Reading mutations in a minibinder against an Omp19 domain protein

The binder covered a patch of beta strands and neighboring loops on an alkaline proteinase inhibitor/outer membrane lipoprotein Omp19 domain-containing protein from Hyphomicrobiales. Alanines, glycines and prolines made up much of this surface, alongside threonines, glutamines, a few aromatic rings and an arginine. All structures and outcomes here were computed, so every effect on binding is a prediction and not a measurement.

Target sequence: MTRQFFAAALISIGLCACAAPSPSGEPRAMFSLPVTGQFGSVPAAGQATAYSDGVGKFWVQTPGGARCSGEYQVRDPSPALVVPGKCTNGKSGQIVITRTANLMSGSAIVRLSDGTRGQFVFGDLTYGQTFGAGGSAQVR

Starting binder, 67 residues: NSSRRIMTQEDLILISKIIKHLRKEQDERGYTSEFIRRIAIEQAKEALDLNEDDAEYKVDVALEKLQ

This is the structural model for those sequences.
Amino acid sequence: MTRQFFAAALISIGLCACAAPSPSGEPRAMFSLPVTGQFGSVPAAGQATAYSDGVGKFWVQTPGGARCSGEYQVRDPSPALVVPGKCTNGKSGQIVITRTANLMSGSAIVRLSDGTRGQFVFGDLTYGQTFGAGGSAQVR
Amino acid sequence: NSSRRIMTQEDLILISKIIKHLRKEQDERGYTSEFIRRIAIEQAKEALDLNEDDAEYKVDVALEKLQ
């Protein structure tokens, strides 16, 4: 009996973040999380990607093709992050990101320069769990 | 050219997860099938470092299999 059974060194690496190598020094995507939500009553969806240089990048797109994006510091420990966002239709705004303790899920509230408000979730959270169940009034 | 559109099992799994995740929100967010397809293509381009044509092909293969 010897020691303990804790010798397990390796575990399957996350299947998700095996992005293609970046051959020329560009940061490598480490993992991506889907983003779902809406701007007002307009649906939108996209992706948040954490990169090897510690920058997180996200985008969401509407059916009309407008894309809004921004960046955040993945390892920032703040419970809420406030970052700028900008859109291909000329709008800009502020994004307040709230993450779960493991930093792999969360929500975002967006205020655009035209007064449009957006609500989004990413990772394992669903829109109903975040905005419909005790967190806030309904978004519709 | 013709054999460059290989759909690996890993690609199929990843893209299928993308589509299924969007479909979970479809009724409550008002996502149309066309919108889901477009977003899945954009996500596949980024996640798999694909150009538009290759991403479109792989997403359409995954959509067919998920019917």
């Amino acid at each position: 009996m010897t020691r303990q059974f804790f010798a397990a060194a390796l575990i399957s690496i996350g299947l998700c973040a095996c992005a293609a190598p970046s051959p020329s020094g560009e940061p490598r995507a480490m993992f991506s999380l889907p983003v779902t939500g809406q701007f007002g009553s307009v649906p939108a969806a996209g992706q948040a990607t954490a990169y090897s240089d510690g920058v997180g990048k996200f985008w969401v797109q509407t059916p009309g093709g407008a894309r809004c994006s921004g960046e955040y510091q993945v390892r920032d420990p703040s419970p809420a992050l406030v970052v700028p966002g900008k859109c291909t239709n000329g709008k800009s705004g502020q994004i307040v990101i709230t993450r779960t303790a493991n930093l792999m899920s969360g929500s975002a509230i967006v205020r655009l320069s035209d007064g449009t408000r957006g609500q989004f979730v990413f990772g394992d959270l669903t829109y109903g769990q975040t905005f419909g169940a005790g967190g806030s009034a309904q978004v519709r | 050219n013709s054999s460059r559109r290989i759909m690996t099992q890993e690609d199929l799994i990843l893209i299928s997860k993308i589509i299924k995740h969007l479909r979970k929100e479809q009724d409550e967010r008002g996502y149309t099938s066309e919108f889901i397809r477009r977003i899945a293509i954009e996500q596949a381009k980024e996640a798999l470092d694909l150009n538009e044509d290759d991403a479109e092909y792989k997403v359409d293969v995954a959509l067919e299999k998920l019917q």

The binder met the target with its first helix (H21, E25), a connecting loop (R29, Y31) and its second helix (F35, I39, E42, Q43, E46). All mutations were in the binder. Each mutant was built on and compared with the best design so far, called the baseline, and its mutations were carried forward only where stated.

1. F35->M with E46->K was predicted to be strongly deleterious. In the baseline, F35 rested against target A44, A45, Q61, T62 and P63, while E46 hydrogen-bonded to target Y51 and W59. The mutant could not be placed reliably on the target. Methionine lacks a flat ring and lysine cannot accept hydrogen bonds as glutamate does, so either could have been responsible.

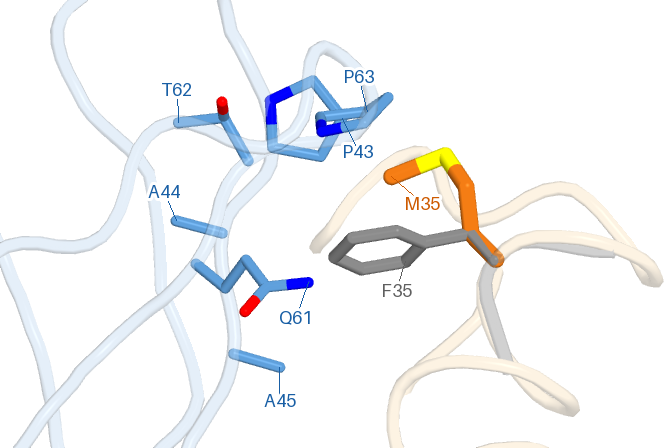
F35->M overlaid on the baseline pose, with the old side chain gray, the new one orange, and target residues including A44, A45 and P63 blue. The close-ups each come from a single predicted structure, whose polar contacts are dashed; a bond that most other predictions lack is treated as absent in the text.

2. With E25->Y and A47->Q, predicted affinity rose sharply, and this mutant became the baseline. E25 had touched target T36 and hydrogen-bonded to the backbone of Y127, whereas tyrosine only grazed target T36, L125 and T126. In the second helix, alanine had hardly reached target Q47; the longer glutamine hydrogen-bonded to it and leaned on target S32. Binder E46 also gained a bond to target Q47, while binder R29 lost contact with target G37. The new polar contacts may explain the gain, but neither mutation was tested alone.

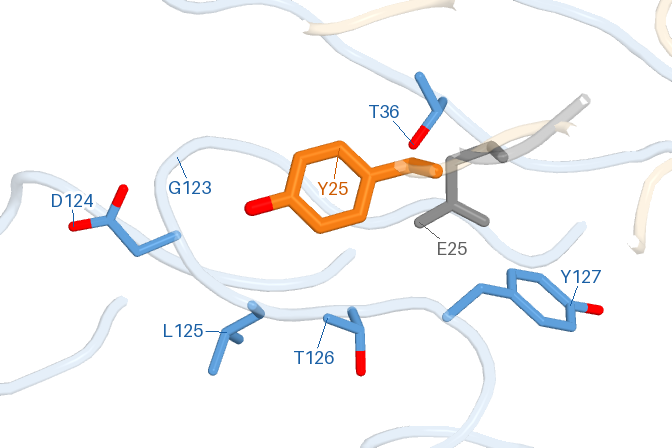
E25->Y beside target T36, L125, T126 and Y127.

3. Q47->R was predicted to weaken binding greatly. The glutamine had engaged target S32 and Q47, but with arginine no dependable complex emerged. A longer, charged side chain that donates hydrogen bonds without accepting them probably could not stand in for the amide.

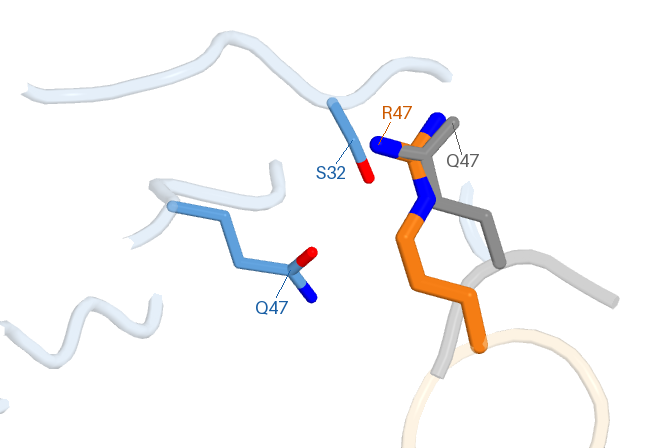
Binder Q47->R beside target S32 and Q47.

4. H21->F, in the first helix, made predicted binding much weaker. Histidine had lain against target P34, and the mutant's position on the target was uncertain. Phenylalanine is also a flat ring, which suggests that the polarity or smaller size of histidine mattered.

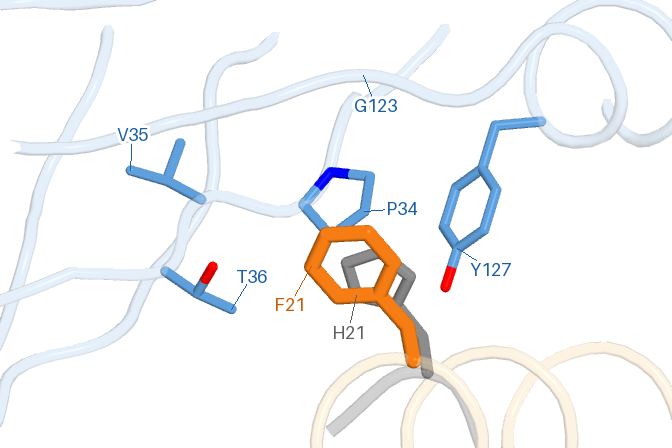
H21->F near target P34, V35 and T36.

5. F35->L together with I39->E was predicted to impair binding severely. These residues sat one helical turn apart, both touching target A45, and the mutant had no well-defined binding mode. Leucine may have covered less surface than the ring, and glutamate may have brought a charge against the alanine's methyl group; their effects could not be separated.

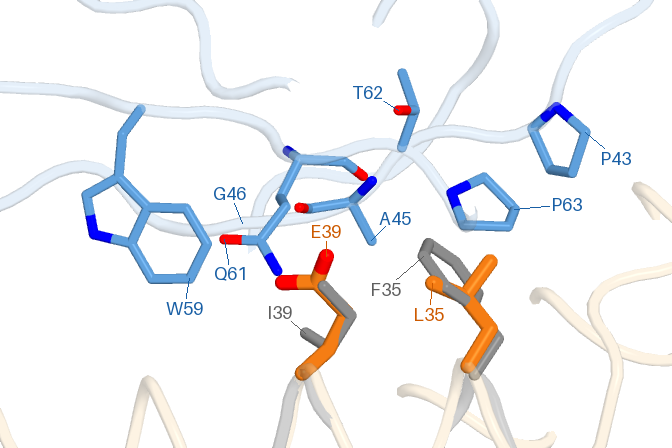
F35->L and I39->E overlaid on the baseline pose, near target A45, Q61 and P63.

6. Predicted affinity fell steeply for H21->F with E46->N. Baseline E46 hydrogen-bonded to target Q47, Y51 and W59, partners that the shorter asparagine might struggle to reach. However, the modeled complex was unreliable, and H21->F had already caused a large drop alone, so little could be concluded about asparagine.

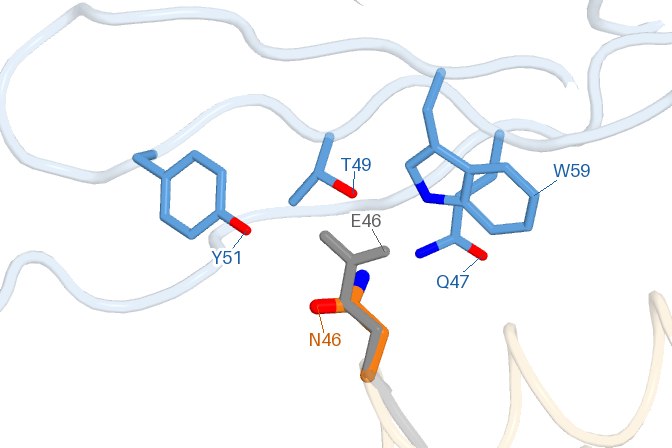
E46->N overlaid on the baseline pose, near target Q47, Y51 and W59.

7. Y25->A combined with Y31->E was predicted to be highly deleterious. Y25 made only light contacts in this baseline, but Y31, in the loop, lay across target T36, P43 and A45 and hydrogen-bonded to the backbone of G37 and A44. No convincing placement was found for the mutant. Losing Y31 was a plausible cause, although both rings were removed at once.

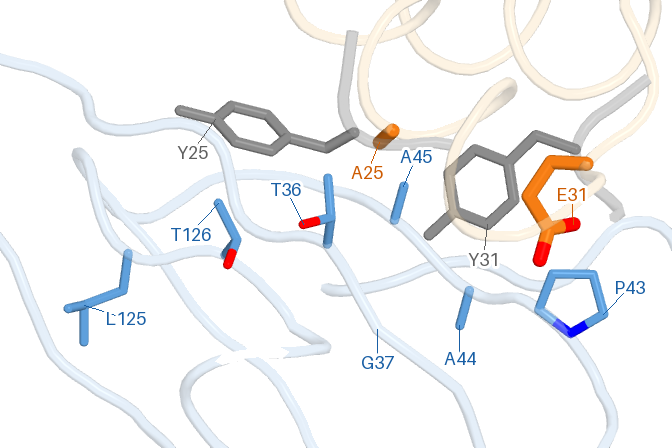
Y25->A and Y31->E overlaid on the baseline pose, near target T36, G37, P43 and A44.

8. E28->T with F35->Y gave far weaker predicted binding. Loop residue E28 had just brushed target G128, whereas F35 was surrounded by target A44, A45 and Q61 to P63. An added hydroxyl may have suited that patch poorly, but the mutant's contacts were uncertain and threonine could also have contributed.

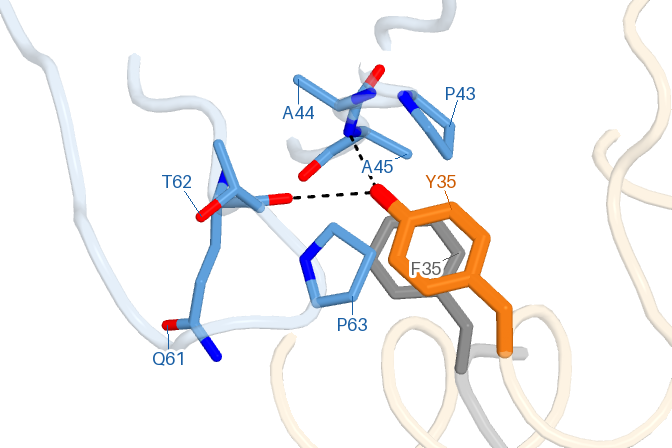
F35->Y among target A44, A45, Q61 and P63.

9. I39->W was predicted to weaken binding substantially. Isoleucine had made a compact nonpolar contact with target A45, and the tryptophan mutant found no settled position. Its large indole ring was probably too bulky for the space between the binder's helix and the target's strands.

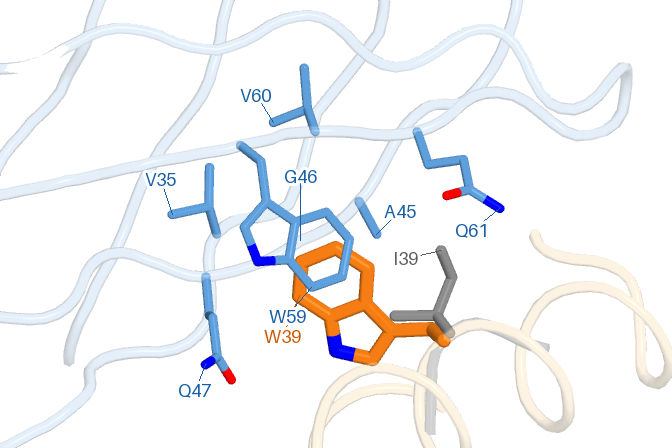
I39->W overlaid on the baseline pose, near target A45, W59 and Q61.

10. R29->M was predicted to improve binding and joined the baseline. Arginine had hydrogen-bonded to target Q38 and rested on Y127. Methionine gave up that bond, kept target Y127 and added contacts with T36 and G37. At this loop position, a close nonpolar fit seemed to be worth more than a hydrogen bond for which water could compete.

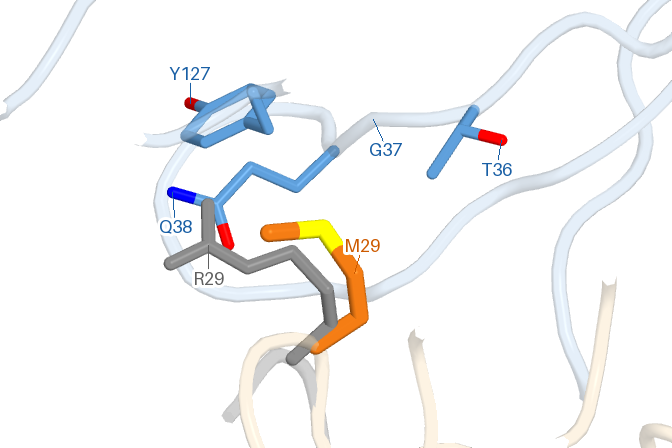
R29->M beside target T36, G37, Q38 and Y127.

11. With F35->A, predicted affinity fell a long way. The ring had bridged target A44 and A45 on one side and Q61 to P63 on the other, and without it the binder had no reliable placement. A lone methyl group presumably left that space unfilled. This single mutation showed that F35 mattered in its own right.

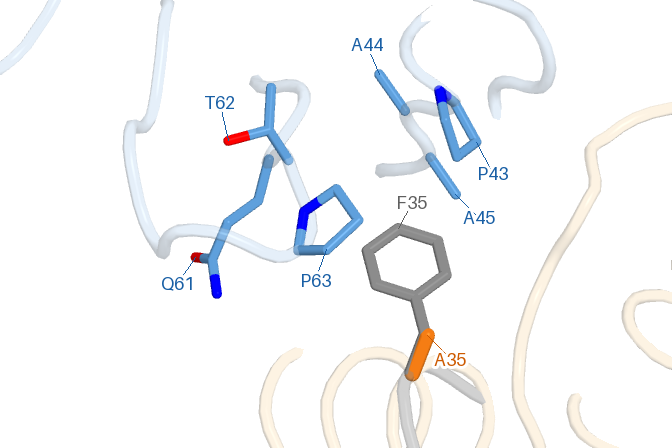
F35->A overlaid on the baseline pose, near target A44, A45 and P63.

12. H21->F, now on the baseline containing M29, was again predicted to be strongly deleterious. This time the contacts could be read: phenylalanine touched target P34 as histidine had, while binder M29 lost its contact with target T36. The larger ring may have shifted the helix and loop, but so small a change did not fully explain the drop.

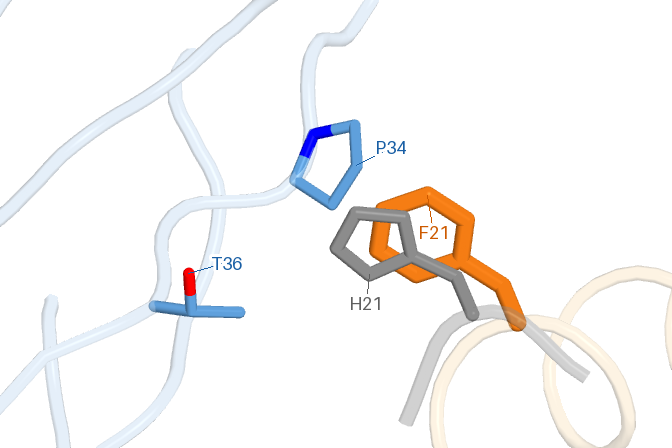
H21->F beside target P34 and T36.

13. Q43->Y was predicted to impair binding heavily. From the second helix, glutamine had hydrogen-bonded to the backbone of target G46 and touched Q47 and W59; tyrosine kept only target Q47. Binder E46 gained packing against target W59 and a salt bridge to R67, but lost its bond to Y51. Binder M29 and Q47 also parted from target T36 and S32, respectively. The bulky ring apparently disturbed the fit well beyond its own site.

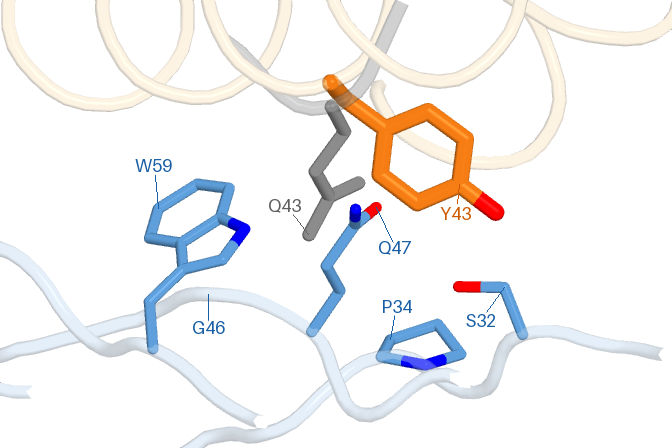
Q43->Y near target G46, Q47 and W59.

14. S33->D was predicted to be beneficial and was carried into the baseline. Neither residue made a lasting contact with the target, and the only change elsewhere was that binder Y31 lost contact with target A45, so the contacts did not explain the gain. Aspartate near the start of a helix often stabilizes it, which may have applied to the second helix here.

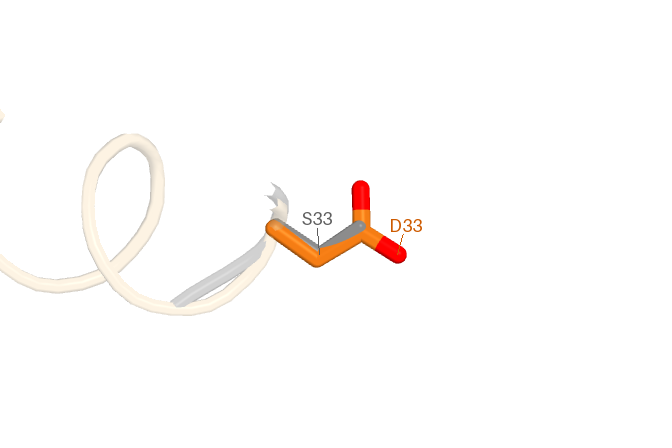
S33->D with the earlier binder overlaid on the mutant's pose and no target residue near enough to draw.

15. Predicted binding was far weaker with F35->E. The contacts of the ring around target A45 and P63 gave way to an ill-defined complex. Pressing a carboxylate onto this largely nonpolar patch would likely strip away its water without offering a positive charge in return.

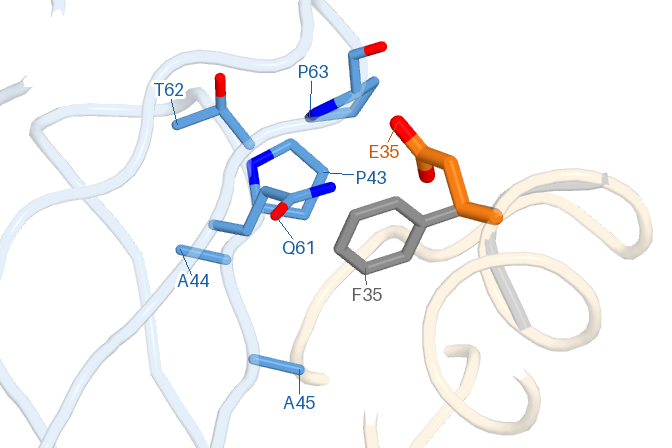
F35->E overlaid on the baseline pose, near target A45, Q61 and P63.

16. M29->S lowered predicted affinity sharply. Methionine had nestled against target T36, G37 and Y127, whereas serine only skimmed G37, Q38 and P43. Binder Y31 picked up contacts with target T36 and A45 and a bond to the G37 backbone, but these apparently could not make up for the loss of a long side chain reaching target Y127.

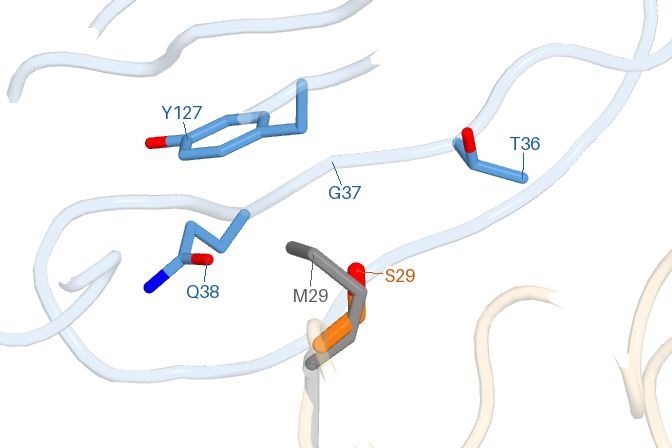
M29->S beside target T36, G37, Q38 and Y127.

17. F35->W was predicted to be very deleterious. Phenylalanine had fitted between target A44, A45 and Q61 to P63, but the tryptophan mutant could not be positioned with confidence. Aromatic character alone was evidently insufficient, and the larger ring probably exceeded the available room.

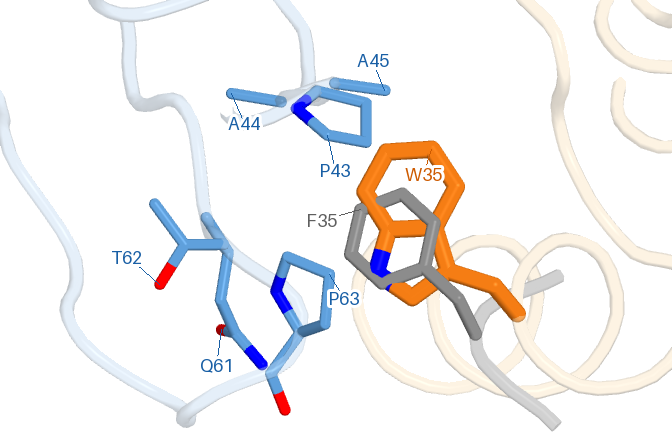
F35->W among target A44, A45, Q61 and P63.

18. Y25->F with F35->M was predicted to weaken binding greatly. In this baseline, Y25 lay on target T36 and hydrogen-bonded to the backbone of Y127. Phenylalanine has no hydroxyl for such a bond, and methionine may have matched the F35 site poorly. With no trustworthy structure and neither mutation tested alone, the cause remained open.

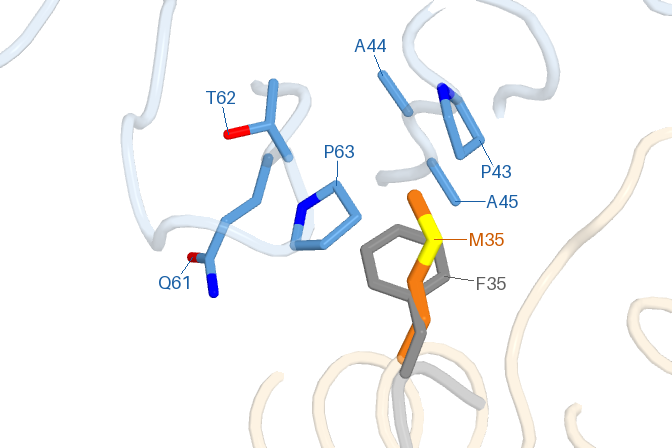
F35->M overlaid on the baseline pose, near target A44, A45 and P63.

19. F35->Y on its own caused a large fall in predicted affinity. Tyrosine kept the packing against target A45, T62 and P63 and added hydrogen bonds to the backbone of A45 and Q61. It no longer packed against target A44 or Q61, however, and binder Y31 lost its bond to the target A44 backbone. Accommodating the hydroxyl seemed to cost more than its new bonds returned.

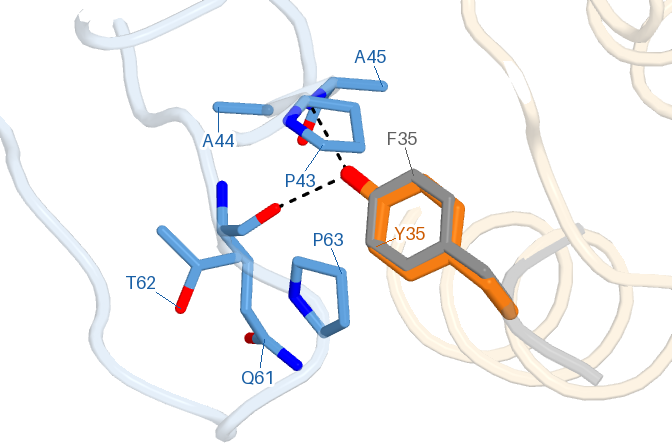
F35->Y beside target A44, A45, Q61, T62 and P63.

The best design overall was mutant 14, which carried E25->Y, R29->M, S33->D and A47->Q. Its interface was modeled with confidence, and its predicted binding was much stronger than that of the starting binder.

Final sequence: NSSRRIMTQEDLILISKIIKHLRKYQDEMGYTDEFIRRIAIEQAKEQLDLNEDDAEYKVDVALEKLQ

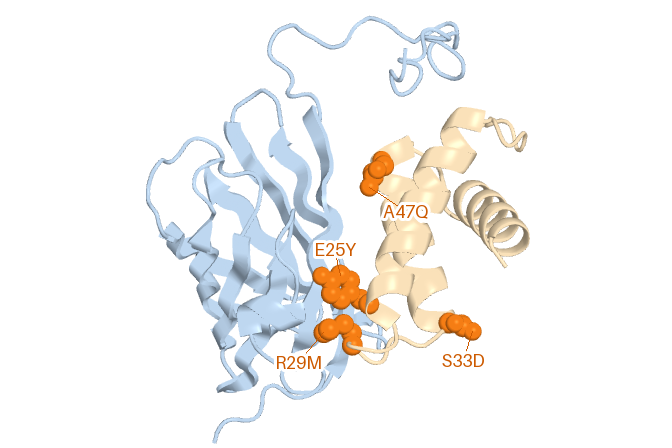
The whole final complex, with the target pale blue, the binder pale orange, and side chains that differ from the start as orange spheres.

For this target, the predictions favored closely sized nonpolar side chains over the small residues of the strands. Binder position 35 called for phenylalanine, since smaller, larger, charged and hydroxyl-bearing replacements all fared far worse. Isoleucine suited position 39 beside it, and methionine suited position 29, against target T36, G37 and Y127. Binder Y31 covered target P43 and bonded to the A44 backbone, although it was never mutated alone.

Around that packing, the predictions favored polar groups of suitable reach: binder H21 against target P34, binder Q43 at the target G46 backbone, and binder Q47 paired with target Q47. The best design also kept E46 bonded to target Q47 and W59, and the untested E42 in a salt bridge with target R67. Binder Y25 was supported only jointly with Q47, while D33 helped without any steady contact. The changes to avoid were extra bulk at binder positions 21, 39, 43 and 47, a short side chain at 29, and new hydrogen bonds at 35 gained at the expense of the existing fit.